Minibinder substitutions against a DUF1476 domain-containing protein

The target is a DUF1476 domain-containing protein from Alphaproteobacteria.

Target sequence: MSMNDREKAFEAKFAHDEEKRFRAVARRNKLLGYWAAEKLGLSGDAAESYAKDVVVADFVEAGDEDVIRKVLADFQAKGLDLTDRHIRLEIESLSAKVLAELE

Starting binder sequence: SSPEERARRLRKVLRGIGALYRVDPDNEEARRDLESYIATALRIFAENPDEPEVRQARIIYDILVRRPGQ

Every structure and binding outcome here is a computed prediction, not a measurement.

Trial 1 makes Pro52→Arg and Glu53→Lys in binder helix 3. Pro52 has no steady contact, and Glu53 grazes target Phe59 and Val60. The model expects binding to fall sharply, so the starting design remains the incumbent. No reliable pose emerges, leaving the contacts unknown, but the proline may help shape this helix.

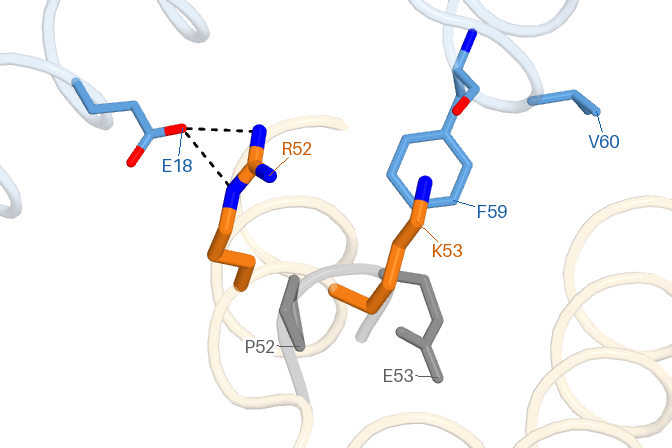
Glu53→Lys and Pro52→Arg, with old side chains gray, new ones orange, and target Glu18, Phe59 and Val60 blue. Dashes in these pictures mark polar contacts in a single prediction; only those that persist from model to model count as bonds in the text.

Trial 2 combines Arg11→Leu, Leu42→Arg and Gln56→Lys. Arg11 in helix 1 and Gln56 in helix 3 both touch target Phe59 and hydrogen-bond to the target backbone. Arg11 also pairs with target Glu61, while Leu42 lies off the interface. The predicted influence on binding is about neutral, and the incumbent stays. Leu11 covers target Phe59 and Val60, and Lys56 meets target Phe22 and Phe59, so nonpolar contact may offset the lost polar bonds.

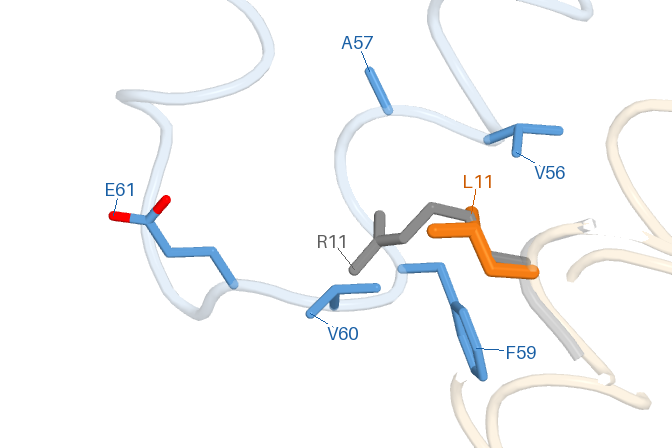
Arg11→Leu beside target Phe59, Val60 and Glu61.

Trial 3 makes Leu10→Tyr, Arg15→Lys and Leu64→Trp. Leu10 rests on target Phe59, Arg15 on target Val56, and Leu64 on target Lys52 and Val56. Given these substitutions, the model expects greatly diminished binding. It cannot place the binder reliably, perhaps because the aromatic rings are too bulky for the leucine sites.

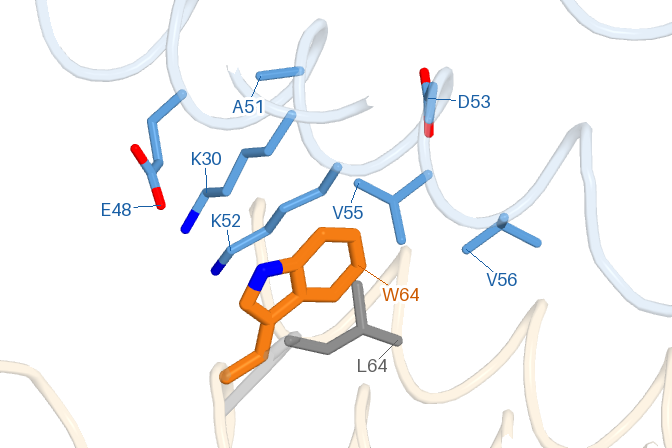
Leu64→Trp overlaid on the earlier pose, near target Lys52, Val55 and Val56.

Trial 4 makes Arg11→Asn, Ile59→Leu and Ile60→Gly. Arg11 engages target Phe59 and Glu61. In helix 3, Ile59 lies against target Glu19, Phe22 and Arg23, and Ile60 against target Val55 and Phe59. Predicted affinity weakens greatly, with no dependable pose. Glycine removes a hydrophobic side chain and tends to destabilize helices, making it a plausible contributor.

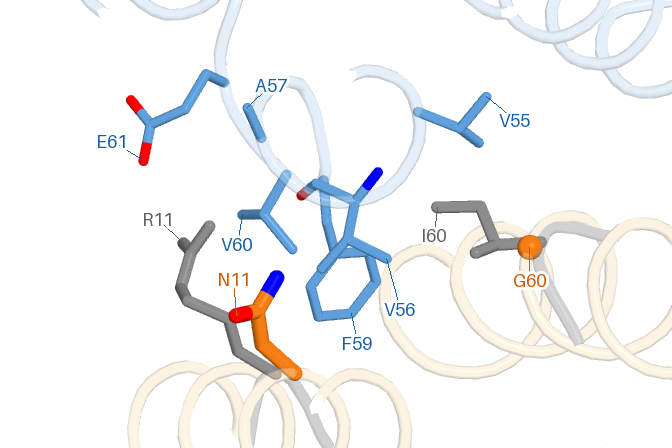
Arg11→Asn and Ile60→Gly overlaid on the earlier pose, near target Val55, Phe59 and Glu61.

Trial 5 combines Gly18→Trp, Arg22→Asn and Leu64→Trp. Gly18 skims target Lys52, Arg22 forms a salt bridge with target Asp45, and Leu64 touches target Lys52 and Val56. Versus the incumbent, the variant is predicted to bind far worse. Its placement is uncertain, but two tryptophans might crowd target Lys52, and asparagine cannot keep a salt bridge.

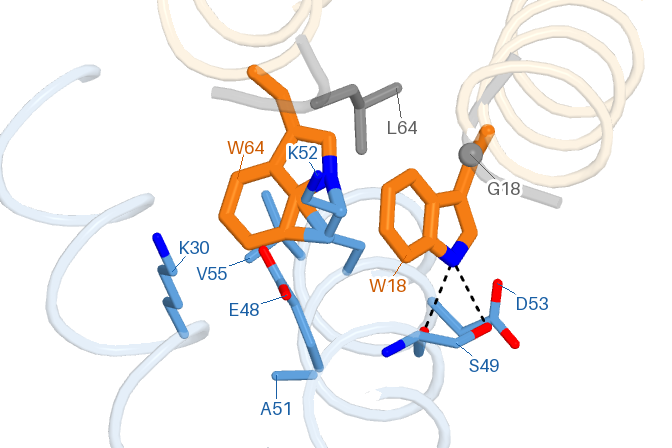
Leu64→Trp and Gly18→Trp around target Lys52, Asp53 and Val55.

Trial 6 pairs Pro52→Arg, off the interface, with Ile59→Val, where isoleucine meets target Glu19, Phe22 and Arg23. The model expects binding to drop steeply and finds no convincing pose. Losing the proline, shortening the hydrophobic side chain, or both could be responsible.

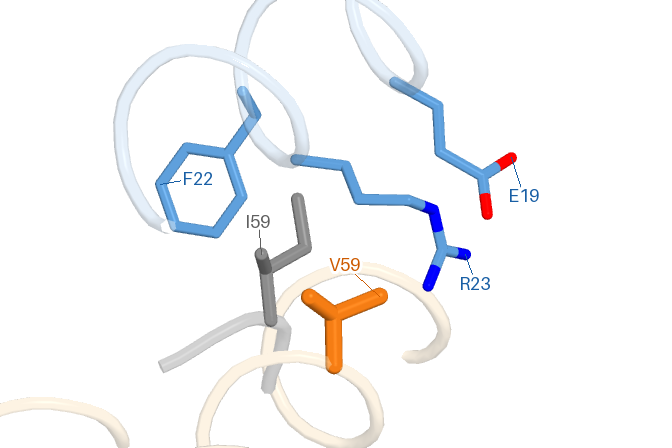
Ile59→Val beside target Glu19, Phe22 and Arg23.

Trial 7 makes Ala7→Trp and Gln56→Leu. Ala7 touches target Val60, while Gln56 bonds to that residue's backbone and leans on target Phe59. The pair is predicted to disfavor binding strongly. Without a trustworthy pose the cause is unclear, though tryptophan may not fit and leucine cannot make the side-chain hydrogen bond.

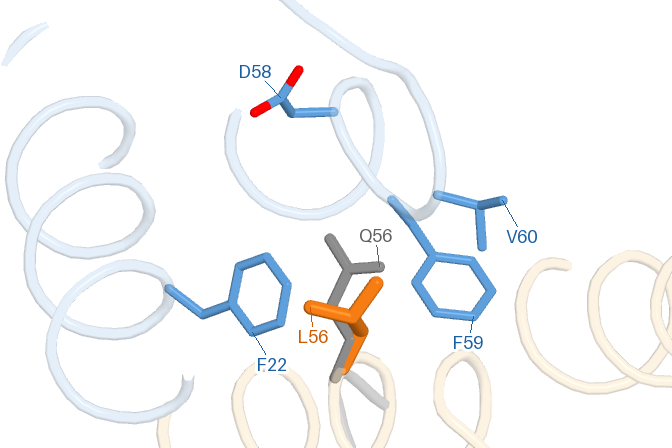
Gln56→Leu overlaid on the earlier pose, near target Phe22, Phe59 and Val60.

Trial 8 makes Glu53→Leu and Gln56→Arg. Both original residues meet target Phe59 and Val60, Glu53 only lightly. Given this pair, the model expects essentially unaltered binding, and the incumbent stays. Leu53 settles against both residues, and Arg56 turns to target Phe22. Binder Arg11 loses its hydrogen bond and salt bridge, which may cancel the added packing.

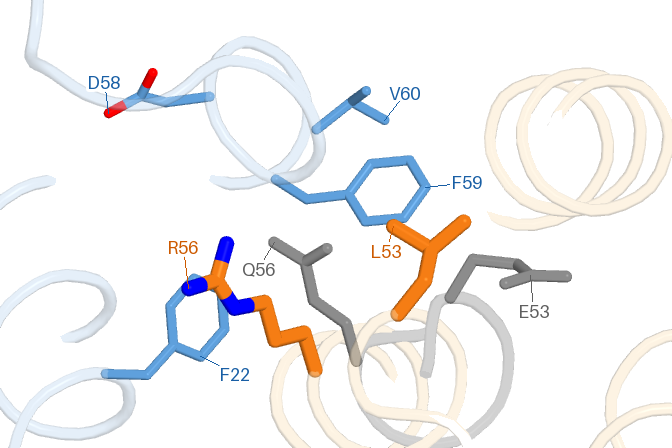
Gln56→Arg and Glu53→Leu near target Phe22, Phe59 and Val60.

Trial 9 pairs Glu53→Ile, at that same light contact, with Ile60→Thr, where isoleucine covers target Val55 and Phe59. Computed affinity is much weaker, and no reliable pose forms. A smaller, polar threonine probably suits this hydrophobic patch poorly, consistent with the earlier glycine variant.

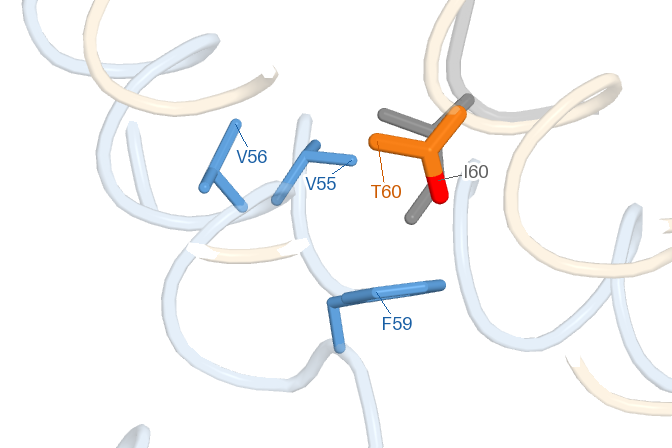
Ile60→Thr beside target Val55, Val56 and Phe59.

Trial 10 combines Gly18→Glu, Ile59→Ala and Leu64→Val. Gly18 grazes target Lys52, Ile59 meets target Glu19, Phe22 and Arg23, and Leu64 touches target Lys52 and Val56. Versus the incumbent, modelled binding is worse. Glu18 sits against target Asp53, where like charges probably repel. Ala59 no longer reaches target Glu19, and Val64 keeps only its backbone hydrogen bond to target Lys52.

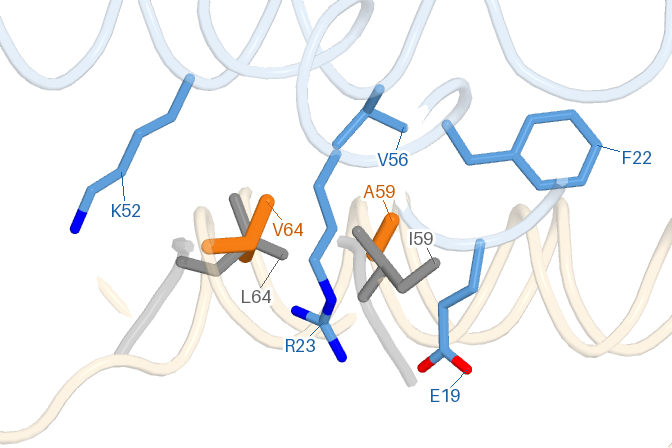
Ile59→Ala and Leu64→Val with target Phe22, Arg23, Lys52 and Val56.

Trial 11 makes Glu53→Lys, Asp62→Ser and Ile63→Phe along helix 3. Glu53 brushes target Phe59 and Val60, Asp62 grazes target Arg23, and Ile63 rests on target Ala26 and Lys30. The model expects binding to rise, and all three carry forward in a new incumbent. Lys53 lies against target Phe59 and bonds to its backbone, while Phe63 covers target Ala26 and Arg27. Binder Arg55 gains a salt bridge to target Glu18, though binder Arg11 and Gln56 lose polar bonds. The broad ring and the removal of negative charge facing an acid-rich target may both help.

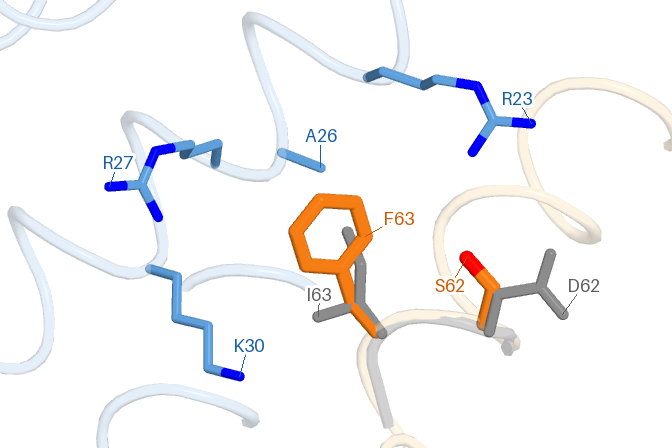
Ile63→Phe and Asp62→Ser near target Arg23, Ala26, Arg27 and Lys30.

Trial 12 combines Gly18→Thr, Glu28→Ala and Leu64→Val. Gly18 skims target Lys52, Glu28 in helix 2 has no steady contact, and Leu64 touches target Lys52 and Val56. The set is predicted to favor binding and joins the incumbent. Thr18 and Val64 both contact target Lys52, and Thr18 hydrogen-bonds to target Asp53. Binder Arg22 now pairs with that aspartate and bonds to target Ser49. A small hydroxyl side chain likely suits this acidic spot better than glutamate does.

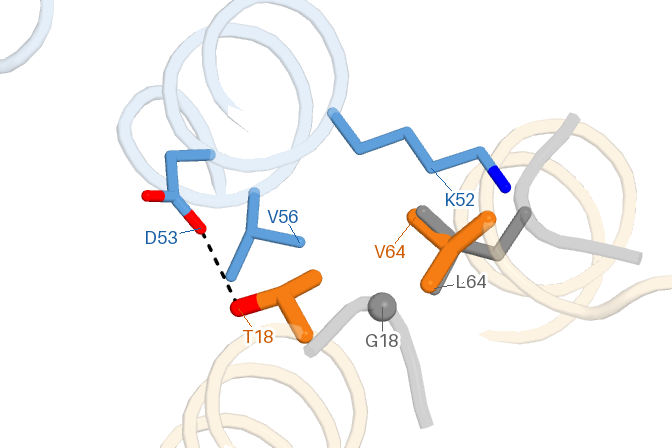
Leu64→Val and Gly18→Thr around target Lys52, Asp53 and Val56.

Trial 13 makes Arg11→Asn, Leu14→Ile and Ile59→Ser. Arg11 now touches target Phe59 and Val60 and pairs with target Asp66. Leu14 rests on target Val56, and Ile59 on target Phe22 and Arg23. Given these substitutions, expected binding is severely diminished. No pose is dependable, but disturbed packing on both contacting helices is a possible cause.

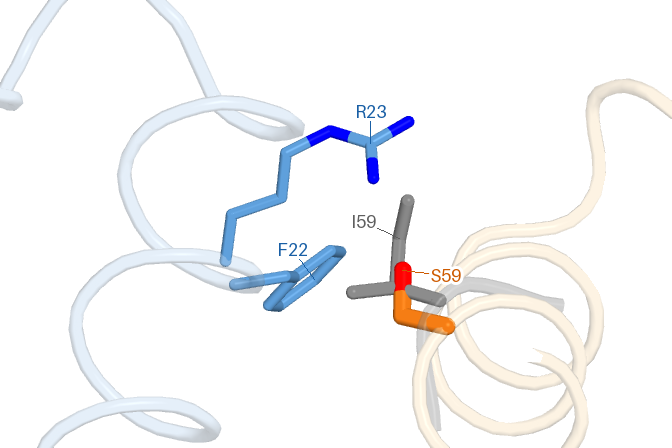
Ile59→Ser overlaid on the earlier pose, beside target Phe22 and Arg23.

Trial 14 makes Leu10→Val and Arg55→Val. Leu10 touches target Phe59, and Arg55 pairs with target Glu18. Predicted affinity weakens greatly. Val10 still meets target Phe59 and Val55 finds target Glu19 and Phe22, but the binder shifts and its Thr18 loses the bond to target Asp53. The missing salt bridge may have helped set the orientation.

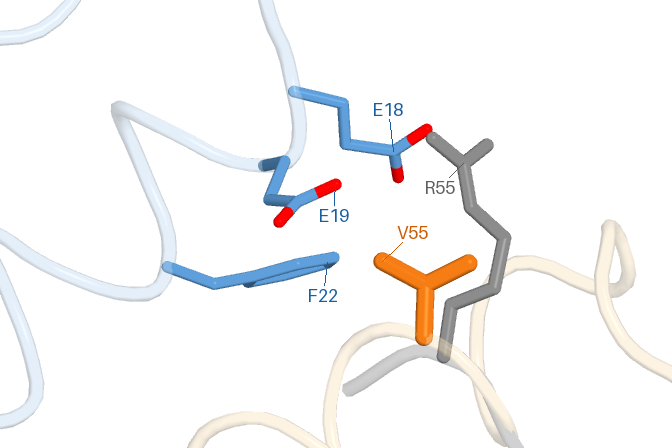
Arg55→Val near target Glu18, Glu19 and Phe22.

Trial 15 combines Arg11→Asn, Lys53→Ser and Ile59→Asn. Arg11 engages target Phe59, Val60 and Asp66, Lys53 now bonds to the backbone of target Val60, and Ile59 meets target Phe22 and Arg23. Versus the incumbent, the variant is predicted to bind worse. Both asparagines keep their packing partners, and Asn11 trades the salt bridge for a bond to the backbone of target Val56. Binder Ser53 and Thr18 lack the incumbent's hydrogen bonds, and binder Phe63 leaves target Ala26 and Arg27, losses that probably add up.

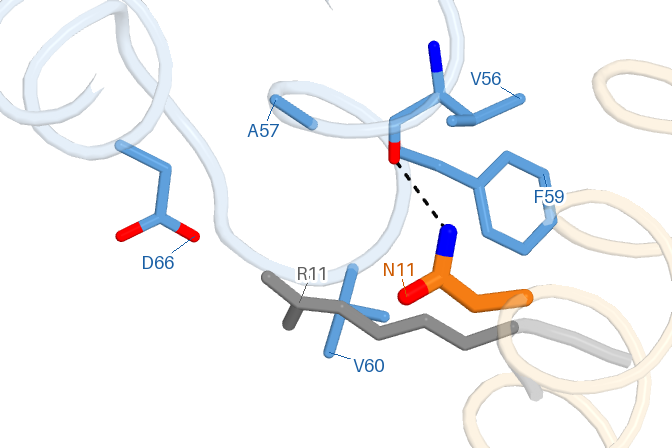
Arg11→Asn near target Val56, Phe59, Val60 and Asp66.

Trial 16 makes Leu14→Phe, Arg22→Asn and Val64→Trp. Leu14 touches target Val56, Arg22 bonds to target Ser49 and Asp53, and Val64 meets target Lys52. The model expects binding to fall sharply. Phe14 additionally reaches target Phe59, and Trp64 target Val55 and Val56, but Asn22 loses steady contact and binder Thr18 and Lys53 lose their hydrogen bonds. Extra bulk apparently cannot replace these polar links.

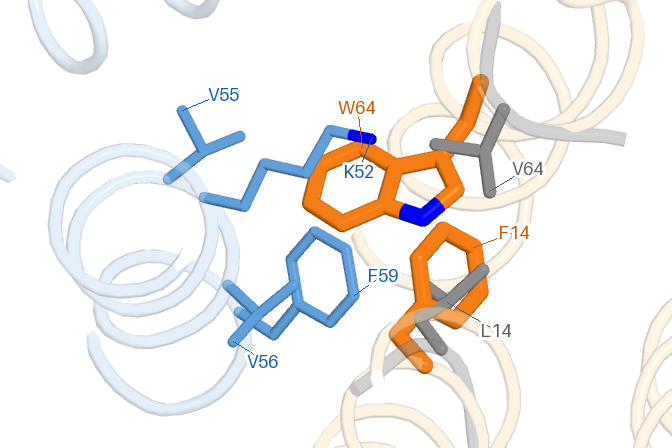
Val64→Trp and Leu14→Phe near target Lys52, Val56 and Phe59, with the old binder overlaid on the new pose.

Trial 17 makes Arg55→His and Ile59→Phe. Arg55 pairs with target Glu18, and Ile59 lies against target Phe22 and Arg23. Together they are predicted to disfavor binding heavily, with no credible pose. Histidine, shorter and mostly neutral, probably forfeits the salt bridge, and phenylalanine may crowd the target helix.

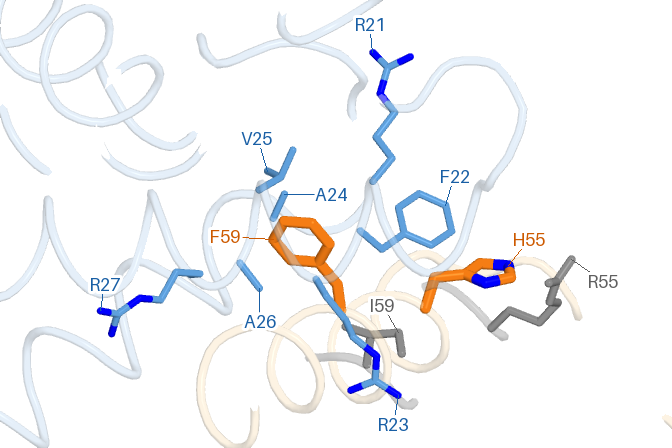
Ile59→Phe and Arg55→His overlaid on the earlier pose, near target Phe22, Arg23 and Ala26.

Trial 18 makes Arg11→Leu and Gln56→Lys. Arg11 engages target Phe59, Val60 and Asp66, and Gln56 touches target Phe22 and Phe59. Given this pair, the model expects improved binding, and both are kept. Leu11 covers target Phe59 and Val60, while Lys56 retains the glutamine's packing and adds a salt bridge and a backbone hydrogen bond to target Asp58. Those bonds are absent in trial 2 and may explain the different outcome, although that trial also includes Leu42→Arg and has a different parent.

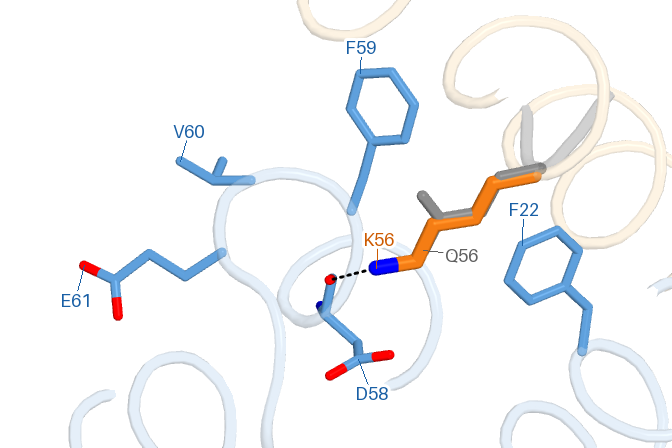
Gln56→Lys near target Phe22, Asp58 and Phe59.

The trial 18 design is the best overall and is predicted to bind far better than the start. It carries Arg11→Leu, Gly18→Thr, Glu28→Ala, Glu53→Lys, Gln56→Lys, Asp62→Ser, Ile63→Phe and Leu64→Val.

Final binder sequence: SSPEERARRLLKVLRGITALYRVDPDNAEARRDLESYIATALRIFAENPDEPKVRKARIIYSFVVRRPGQ

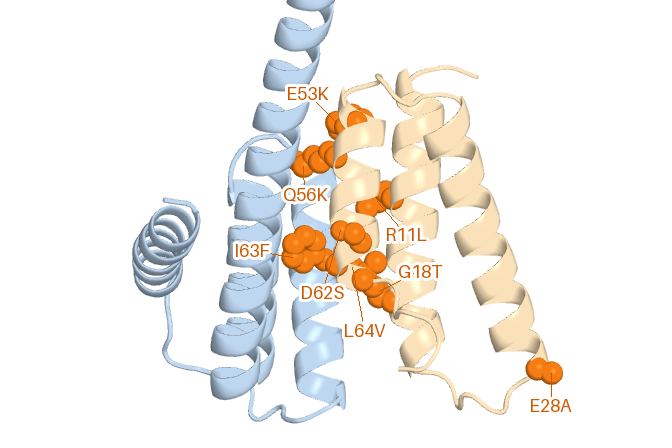
The final complex, with the target pale blue, the binder pale orange and side chains that differ from the start as orange spheres.

The predictions favor a hydrophobic face on binder helices 1 and 3. Binder Ala7, Leu10, Leu11, Leu14, Ala57 and Ile60 supply small or medium aliphatic groups to target Val55, Val56, Val60 and especially Phe59. Binder Ile59 and Phe63 cover the target helix from Glu19 to Arg27, and binder Val64 meets target Lys52. Around this core, the model prefers positive charges and hydrogen-bond donors: Thr18 and Arg22 for target Asp53, Arg55 for target Glu18, Lys56 for target Asp58, and Lys53 for the backbone of target Val60.

No substitution is tested alone, so each preference is an inference. The predictions favor keeping binder Pro52, Ile59 and Ile60, since every variant replacing one fares worse. They also argue against tryptophan at binder positions 7, 18 and 64, an acidic side chain facing target Asp53, and giving up the salt bridges of binder Arg22 and Arg55.